Scientist: How does a small protein grip a surface where greasy leucine and methionine side chains lie among charged arginines and glutamates? That is the problem at this site on a bacterial Ig-like domain-containing protein.

Target: MSTGEGSRDIRLTVDPESPSAGDPVVLVLTNHSNGPVGYNLCTSELERRADGAWRPVPSDRMCTMELRMLEPGAEARFDLALDPGMASGEYRYSTRIEVAGEASTVVSDAFNVG

Starting binder, a 63-residue minibinder: NPNEPVYVIKLPSGEKVIFAEEEEARQFLKENGYSEKEIDKEIKEEYYEYSPKIKEFLKSLLQ

In silico complex, binder last:
């Protein structure tokens, strides 16, 4: 889990910030750093806060496994929909990124559903 | 010094997409309506100094 996300200028956000179950959402990855960022937003993971931890929410979404490159100053967007049957709770998205050969994880701000 | 390629497709937008294995790149193009002849033409083998780390990253996405 990334601890320096805000100050390191690579940010994952969810639009709208307070979606309801079943809503369309857009994941937005923004690169305010000075180097290219490798990513694949389709593979992003929804997590739910439970028992003091973030737990992955299973998904059957099918993704191609390409590396895409996000140039400095650019943003990438990915459309998806929240499960209309999802449980009430606190959620976030996480996505894996690659910077100069090193993998890390970027997480969104948490949001509440229900 | 790794000699393993990655498989690169340049999309019509100019964006490059990179795959660890040729089969993955071929499947991507098939799903986007490319013919076998076009697929053979569009996939390029690239040998980057960081190819092993790119492959490792892409494998981590399957977890």
């Amino acid at each position: 889990m990334s601890t320096g996300e805000g100050s390191r200028d690579i940010r994952l956000t969810v639009d709208p910030e307070s979606p309801s179950a079943g809503d369309p959402v857009v994941l937005v990855l923004t690169n305010h750093s000075n180097g290219p960022v490798g990513y694949n937003l389709c593979t992003s993971e929804l997590e739910r806060r439970a028992d003091g931890a973030w737990r992955p929410v299973p998904s059957d979404r099918m993704c191609t496994m390409e590396l895409r490159m996000l140039e400095p100053g650019a943003e990438a967007r990915f459309d998806l929909a929240l499960d209309p049957g999802m449980a009430s709770g606190e959620y976030r998205y996480s996505t894996r990124i690659e910077v100069a050969g090193e993998a890390s994880t970027v997480v969104s701000d948490a949001f509440n559903v229900g | 010094n790794p000699n393993e390629p990655v498989y690169v497709i340049k999309l019509p937008s100019g964006e490059k997409v990179i795959f660890a294995e040729e089969e993955e790149a071929r499947q991507f193009l098939k799903e986007n309506g490319y013919s076998e002849k076009e697929i053979d033409k569009e996939i390029k083998e690239e040998y980057y100094e960081y190819s092993p780390k790119i492959k490792e990253f892409l494998k981590s996405l399957l977890q």

Colleague: The structures and binding effects are all computed, not measured, and may be mistaken. Initially, the binder's second strand pairs with the target through a backbone hydrogen bond from Ile18 to target Leu67. The binder's third helix lies across target Met65, Leu67 and the stretch around Arg96. Each trial alters the running best, beginning with this design.

Scientist: Do F19Q, F57Y and L58R together make it a weaker binder?

Colleague: Yes, far weaker, by prediction. Binder Phe19, on the second strand, originally covers target Met65 and Glu66. On the third helix, Phe57 lies against target Leu67, Arg96, Ile97, Glu98 and Ala103, and Leu58 against Glu66 and Leu67. The variant has no reliable pose, perhaps because all these positions become more polar.

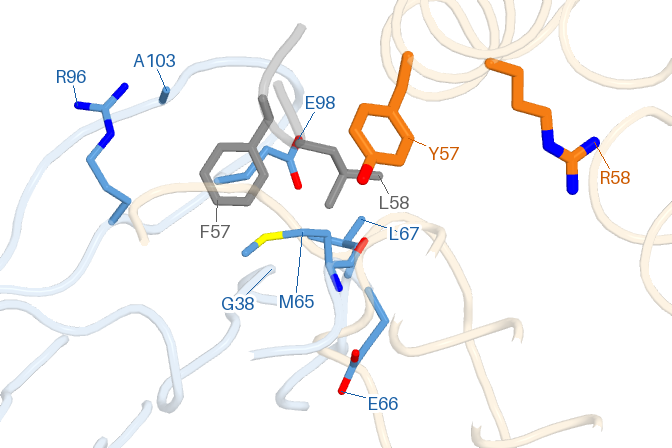
F57Y and L58R overlaid on the earlier pose near target Glu66, Leu67 and Arg96, with old side chains gray, new ones orange and target residues blue. In every panel, a dashed line is a polar contact in that particular model; the text follows the consensus of the predictions, so the two can differ.

Scientist: How would you classify E15D, F57L and S60N: affinity-enhancing, reducing or neutral?

Colleague: Strongly affinity-reducing in the prediction, with no dependable placement. Binder Glu15, on the second strand, starts with a salt bridge to target Arg68, which the shorter aspartate may struggle to reach. Leucine offers less surface than the Phe57 ring, while Ser60, on the same helix, only grazes target Arg96 to begin with.

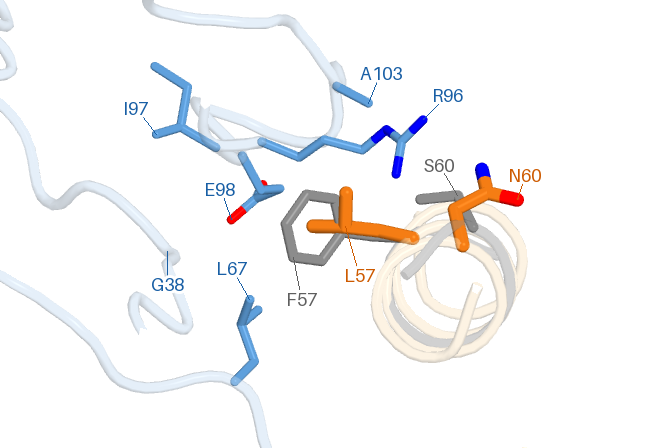
F57L and S60N near target Leu67, Arg96 and Glu98.

Scientist: Does the variant with F19L, K53R and I54V gain or lose affinity?

Colleague: It loses predicted affinity. Binder Leu19 keeps target Glu66 but lets go of Met65. On the third helix, Val54 scarcely reaches target Leu67, where isoleucine packs, and Arg53 meets Gly101 as lysine does. Binder Glu15 gains a hydrogen bond to target Tyr39 and Leu61 reaches Met65, but these apparently cannot offset the smaller side chains.

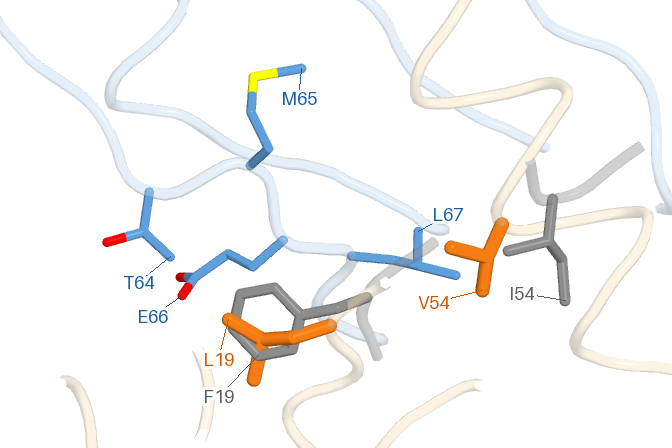
F19L and I54V near target Met65, Glu66 and Leu67.

Scientist: Are K10E, E49K and S60Q harmful or helpful?

Colleague: Harmful, the prediction suggests. Binder Gln60 forms a hydrogen bond to target Arg96, which serine only brushes. Positions 10, on the first strand, and 49, in a loop, stay off the target before and after. The contacts don't explain the loss, but an added hydrogen bond evidently guarantees nothing.

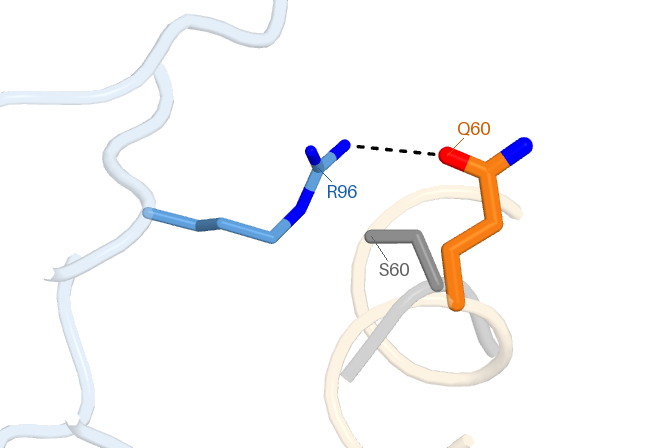
S60Q beside target Arg96.

Scientist: With L11M, E15F and F57A, does the binder still hold on as well?

Colleague: No, it is predicted to hold on far less well, and its position is uncertain. Phenylalanine cannot reproduce Glu15's salt bridge, and alanine removes the ring that spans target Leu67 and Arg96. Either could matter more than replacing binder Leu11, on the first strand, which hardly meets target Arg68.

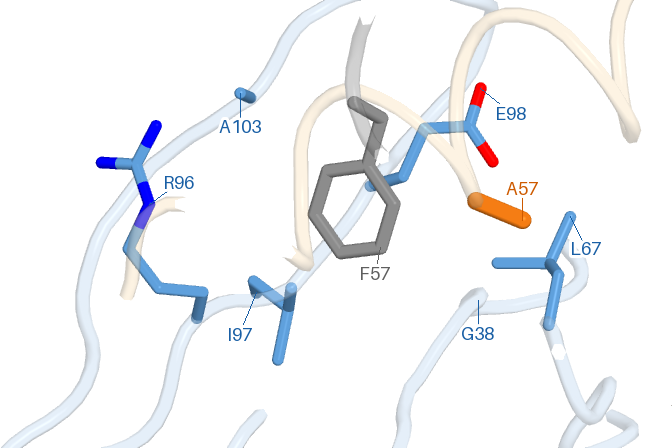
F57A overlaid on the earlier pose near target Leu67, Arg96 and Ile97.

Scientist: Do L11F, F57K and L61Q weaken binding?

Colleague: Yes, predicted binding falls sharply, and no convincing pose emerges. Besides enlarging the peripheral Leu11, this makes the third helix's contact face polar. Binder Leu61 normally rests on target Thr43 and Arg96. Glutamine may cover them poorly, and Lys57 could bring a positive charge close to that arginine.

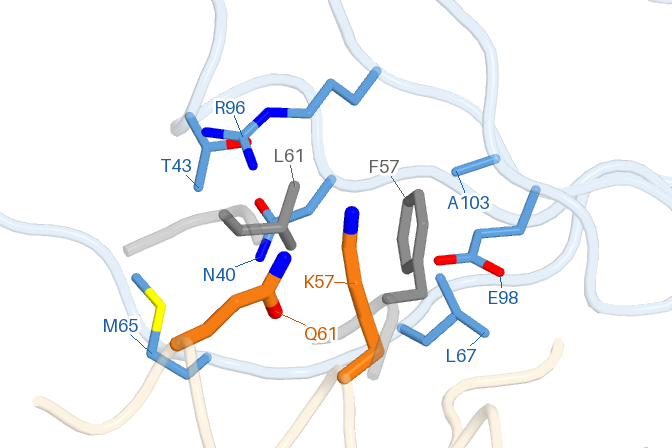
F57K and L61Q near target Thr43, Leu67 and Arg96.

Scientist: How would you classify E15R, K16R and F57Q?

Colleague: As strongly affinity-reducing, computationally, with no trustworthy pose. Arginine at binder position 15 would repel target Arg68, which glutamate attracts. Its neighbor Lys16 only skims target Leu67 and Arg68, and K16R keeps the charge. The Phe57 ring goes too, so the charge reversal cannot be blamed alone.

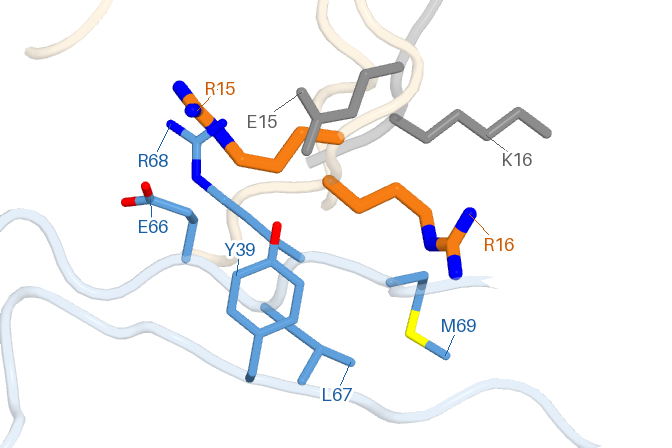
E15R and K16R overlaid on the earlier pose near target Leu67, Arg68 and Met69.

Scientist: Do K16L, I18V and I54F gain or lose affinity?

Colleague: They lose a great deal of predicted affinity, leaving the pose unresolved. Binder Ile18 and Ile54 both pack against target Leu67, which Lys16 just brushes. Valine may leave a gap there, while phenylalanine may crowd it. Being hydrophobic is probably insufficient without the shape to fit.

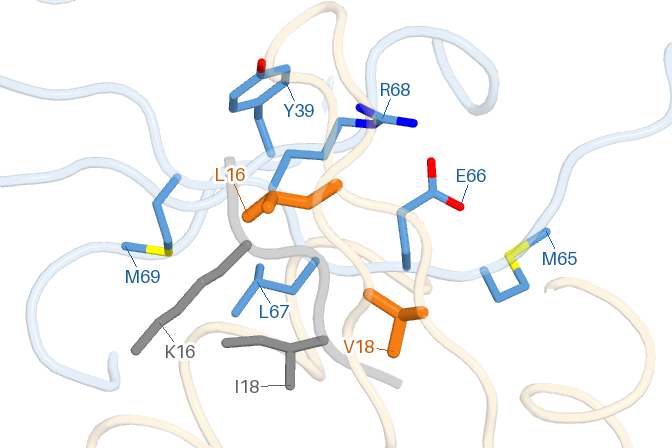
I18V and K16L overlaid on the earlier pose near target Leu67, Arg68 and Met69.

Scientist: Are I18R, E24F and F57K harmful or helpful?

Colleague: Very harmful, as modelled, and the binder cannot be placed with confidence. Charged side chains replace Ile18 and Phe57, both of which cover target Leu67, and burying charge against leucine is generally costly. Binder Glu24, on the first helix, has only a glancing contact with target Met65 to lose.

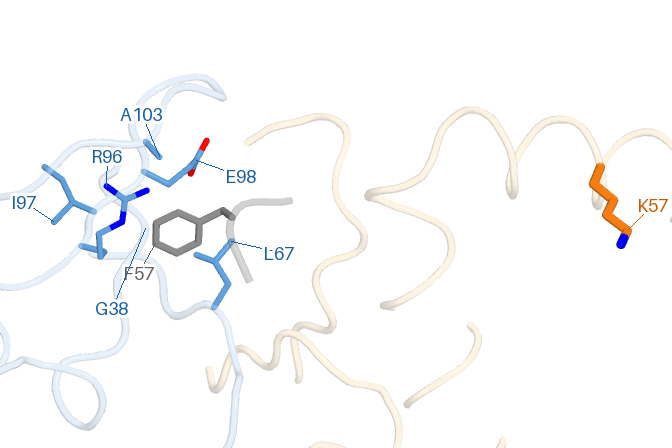
F57K overlaid on the earlier pose near target Leu67, Arg96 and Glu98.

Scientist: Does the binder hold on as well with E45K, L58I and L62F?

Colleague: Yes, and it is predicted to hold on better, so this becomes the running best. At the end of the third helix, binder Leu62 meets only target Met65, whereas Phe62 spreads over Thr43, Cys63, Thr64 and Met65. Ile58 keeps target Leu67 but gives up Glu66, and position 45, on the third strand, remains off the interface. Binder Glu24 now packs on target Met65 and Tyr50 on Ala100 and Gly101, although Ile54 eases off Leu67. The ring's wider coverage is a plausible cause, but it isn't isolated.

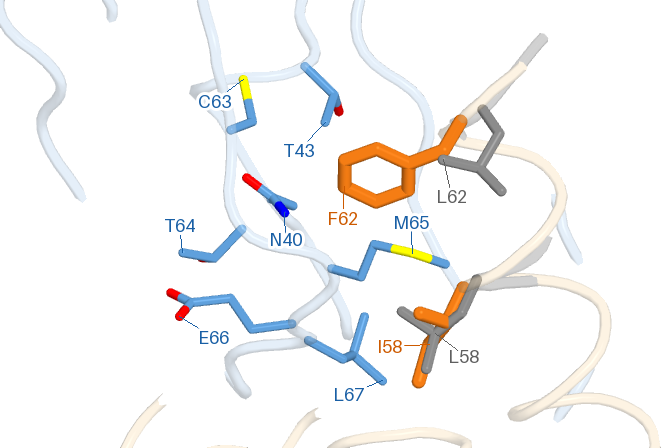
L62F and L58I near target Thr43, Cys63, Thr64, Met65 and Leu67.

Scientist: Do E24D, Y50F and I54A make that design a weaker binder?

Colleague: Yes, much weaker in the prediction. Binder Asp24 barely reaches target Met65, where glutamate packs. The loop residue Phe50 covers target Ala100 and Gly101 as tyrosine does, and position 54 only grazes Leu67 and Glu98 either way. Such modest contact differences don't account for so large a drop.

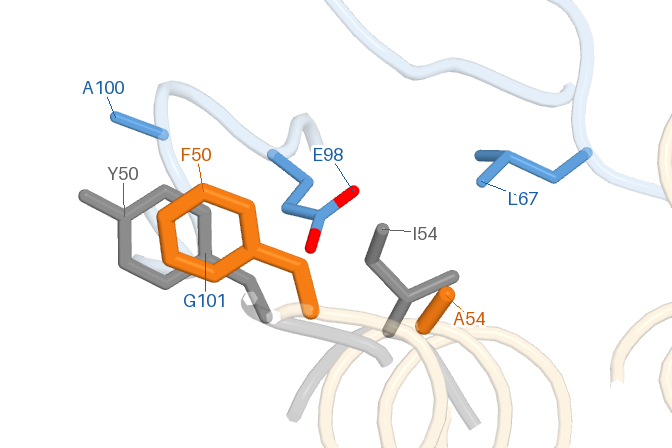
Y50F and I54A near target Leu67, Glu98, Ala100 and Gly101.

Scientist: How would you classify E15Y, V17I and L61N?

Colleague: Strongly affinity-reducing, by prediction, with no settled pose. Tyrosine lacks the charge that pairs binder Glu15 with target Arg68, and asparagine is shorter and more polar than Leu61, so it may cover target Thr43 and Arg96 poorly. Isoleucine also adds bulk where the strand residue Val17 meets target Glu66.

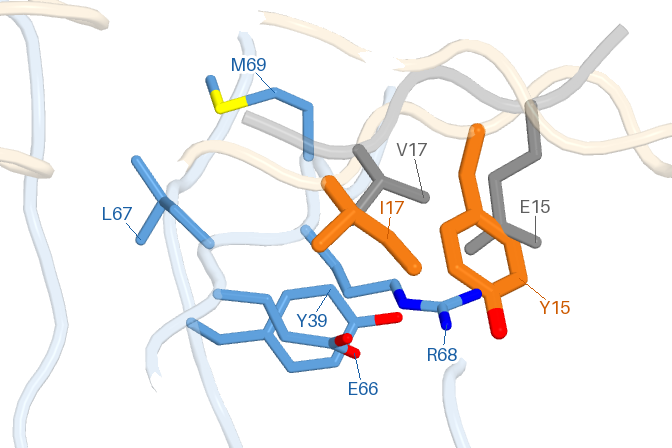
E15Y and V17I overlaid on the earlier pose near target Glu66, Leu67 and Arg68.

Scientist: Does the variant with L11T, F19L and F57Y gain or lose affinity?

Colleague: It loses heavily in predicted affinity. Binder Tyr57 keeps most of phenylalanine's packing and hydrogen-bonds to the backbone of target Arg96, but loses Ala103. Leu19 again gives up target Met65, and Thr11 loses the faint touch on Arg68. Binder Lys16 gains target Met69 and Phe28 gains Glu66, yet the original packing seems worth more.

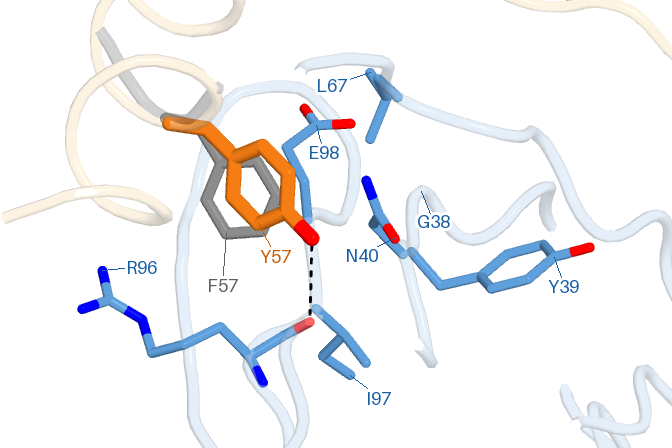
F57Y near target Leu67, Arg96, Ile97 and Glu98.

Scientist: Are I43T, Y48E and F62L harmful or helpful?

Colleague: Very harmful, according to the prediction. Binder position 62 shrinks back to touching target Met65 alone, and Tyr50 leaves Ala100 and Gly101. That supports a role for the Phe62 ring. Binder loop positions 43 and 48 make no steady target contact in either form, but they could affect the fold.

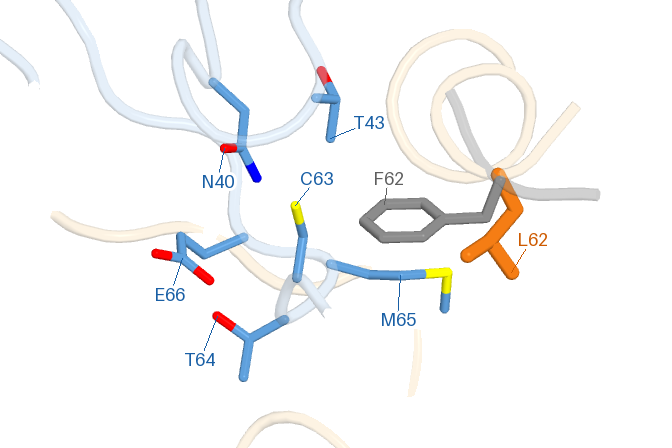
F62L near target Thr43, Cys63, Thr64 and Met65.

Scientist: With P2D, K10T and Y48I, does it still hold on as well?

Colleague: Yes, even better in the prediction, making this the running best. None of these binder positions, two in loops and one on the first strand, steadily touches the target before or after. Binder Ile54 now packs against target Glu98. The changes may subtly adjust the fold, but the contacts offer little explanation.

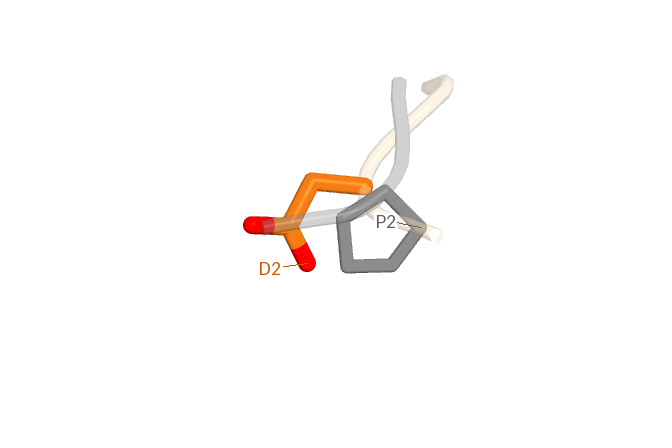
P2D, with no target residue close enough to be drawn.

Scientist: Do E24K, I58V and L61A weaken binding?

Colleague: Yes, greatly, by prediction, and no reliable pose remains. In the running best, binder Ile58 covers target Met65 and Leu67, and Leu61 covers Thr43 and Arg96. Trimming both probably hollows out the helix's contact face. E24K also reverses a charge beside target Met65.

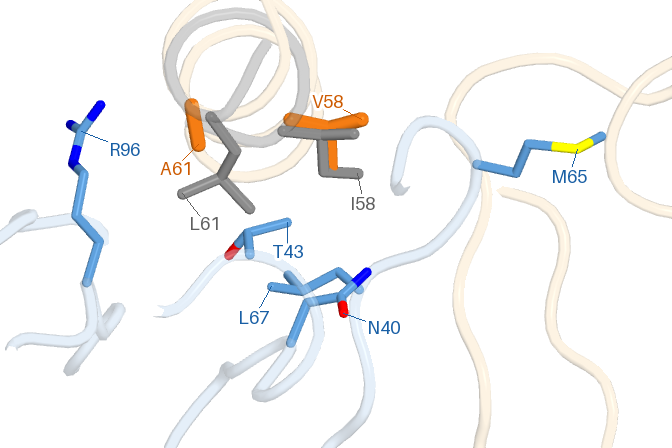
L61A and I58V overlaid near target Thr43, Met65, Leu67 and Arg96.

Scientist: How would you classify I18V, F28L and S60H?

Colleague: Strongly affinity-reducing, as computed. Binder Val18 keeps the backbone hydrogen bond to target Leu67 but loses isoleucine's packing on Leu67 and Met69. On the first helix, Leu28 still brushes target Thr64 and Glu66 but no longer Arg68, and His60 loses serine's slight contact with Arg96. Both variants carrying I18V fare badly, suggesting that strand pairing needs side-chain support.

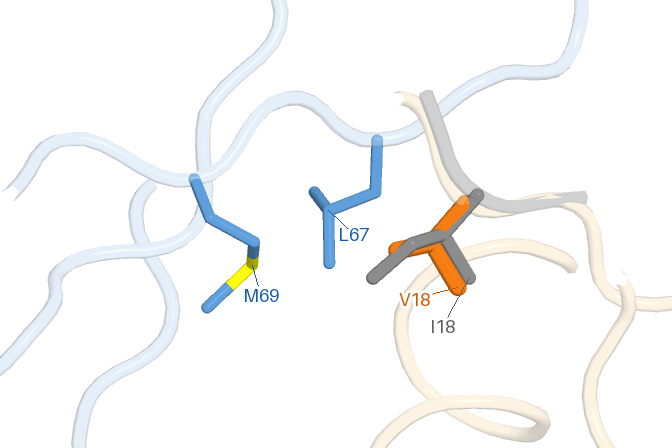
I18V beside target Leu67 and Met69.

Scientist: Which design is best overall?

Colleague: The one combining E45K, L58I and L62F with P2D, K10T and Y48I. It is predicted to bind far better than the start, with a confidently modelled interface.

Its sequence: NDNEPVYVITLPSGEKVIFAEEEEARQFLKENGYSEKEIDKEIKKEYIEYSPKIKEFIKSLFQ

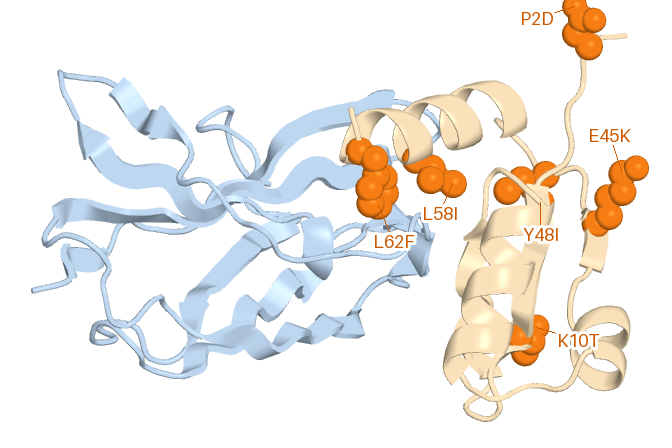
The final complex, with the target pale blue, the binder pale orange and side chains that differ from the start as orange spheres.

Scientist: What does this target want from a binder?

Colleague: The predictions favor a paired strand and a hydrophobic helix face converging on target Met65 and Leu67. On the binder's strand, that means acidic Glu15 opposite target Arg68, small Val17 against Glu66, Ile18 supplying both backbone pairing and packing, and aromatic Phe19 over Met65.

On the helix, they favor Phe57 across target Leu67 and the Arg96 region, aliphatic Ile58 and Leu61 beside it, and Phe62 reaching target Thr43 and Cys63 through Met65. At the rim, binder Glu24, Tyr50 and Ile54 add packing, and Lys53 forms a salt bridge with target Glu102.

They disfavor shrinking these hydrophobic side chains, putting charge among them, losing the Glu15 salt bridge, or trading packing for a hydrogen bond. Every variant replacing Phe57 fares far worse, though changes always come in groups, so each individual preference remains an inference.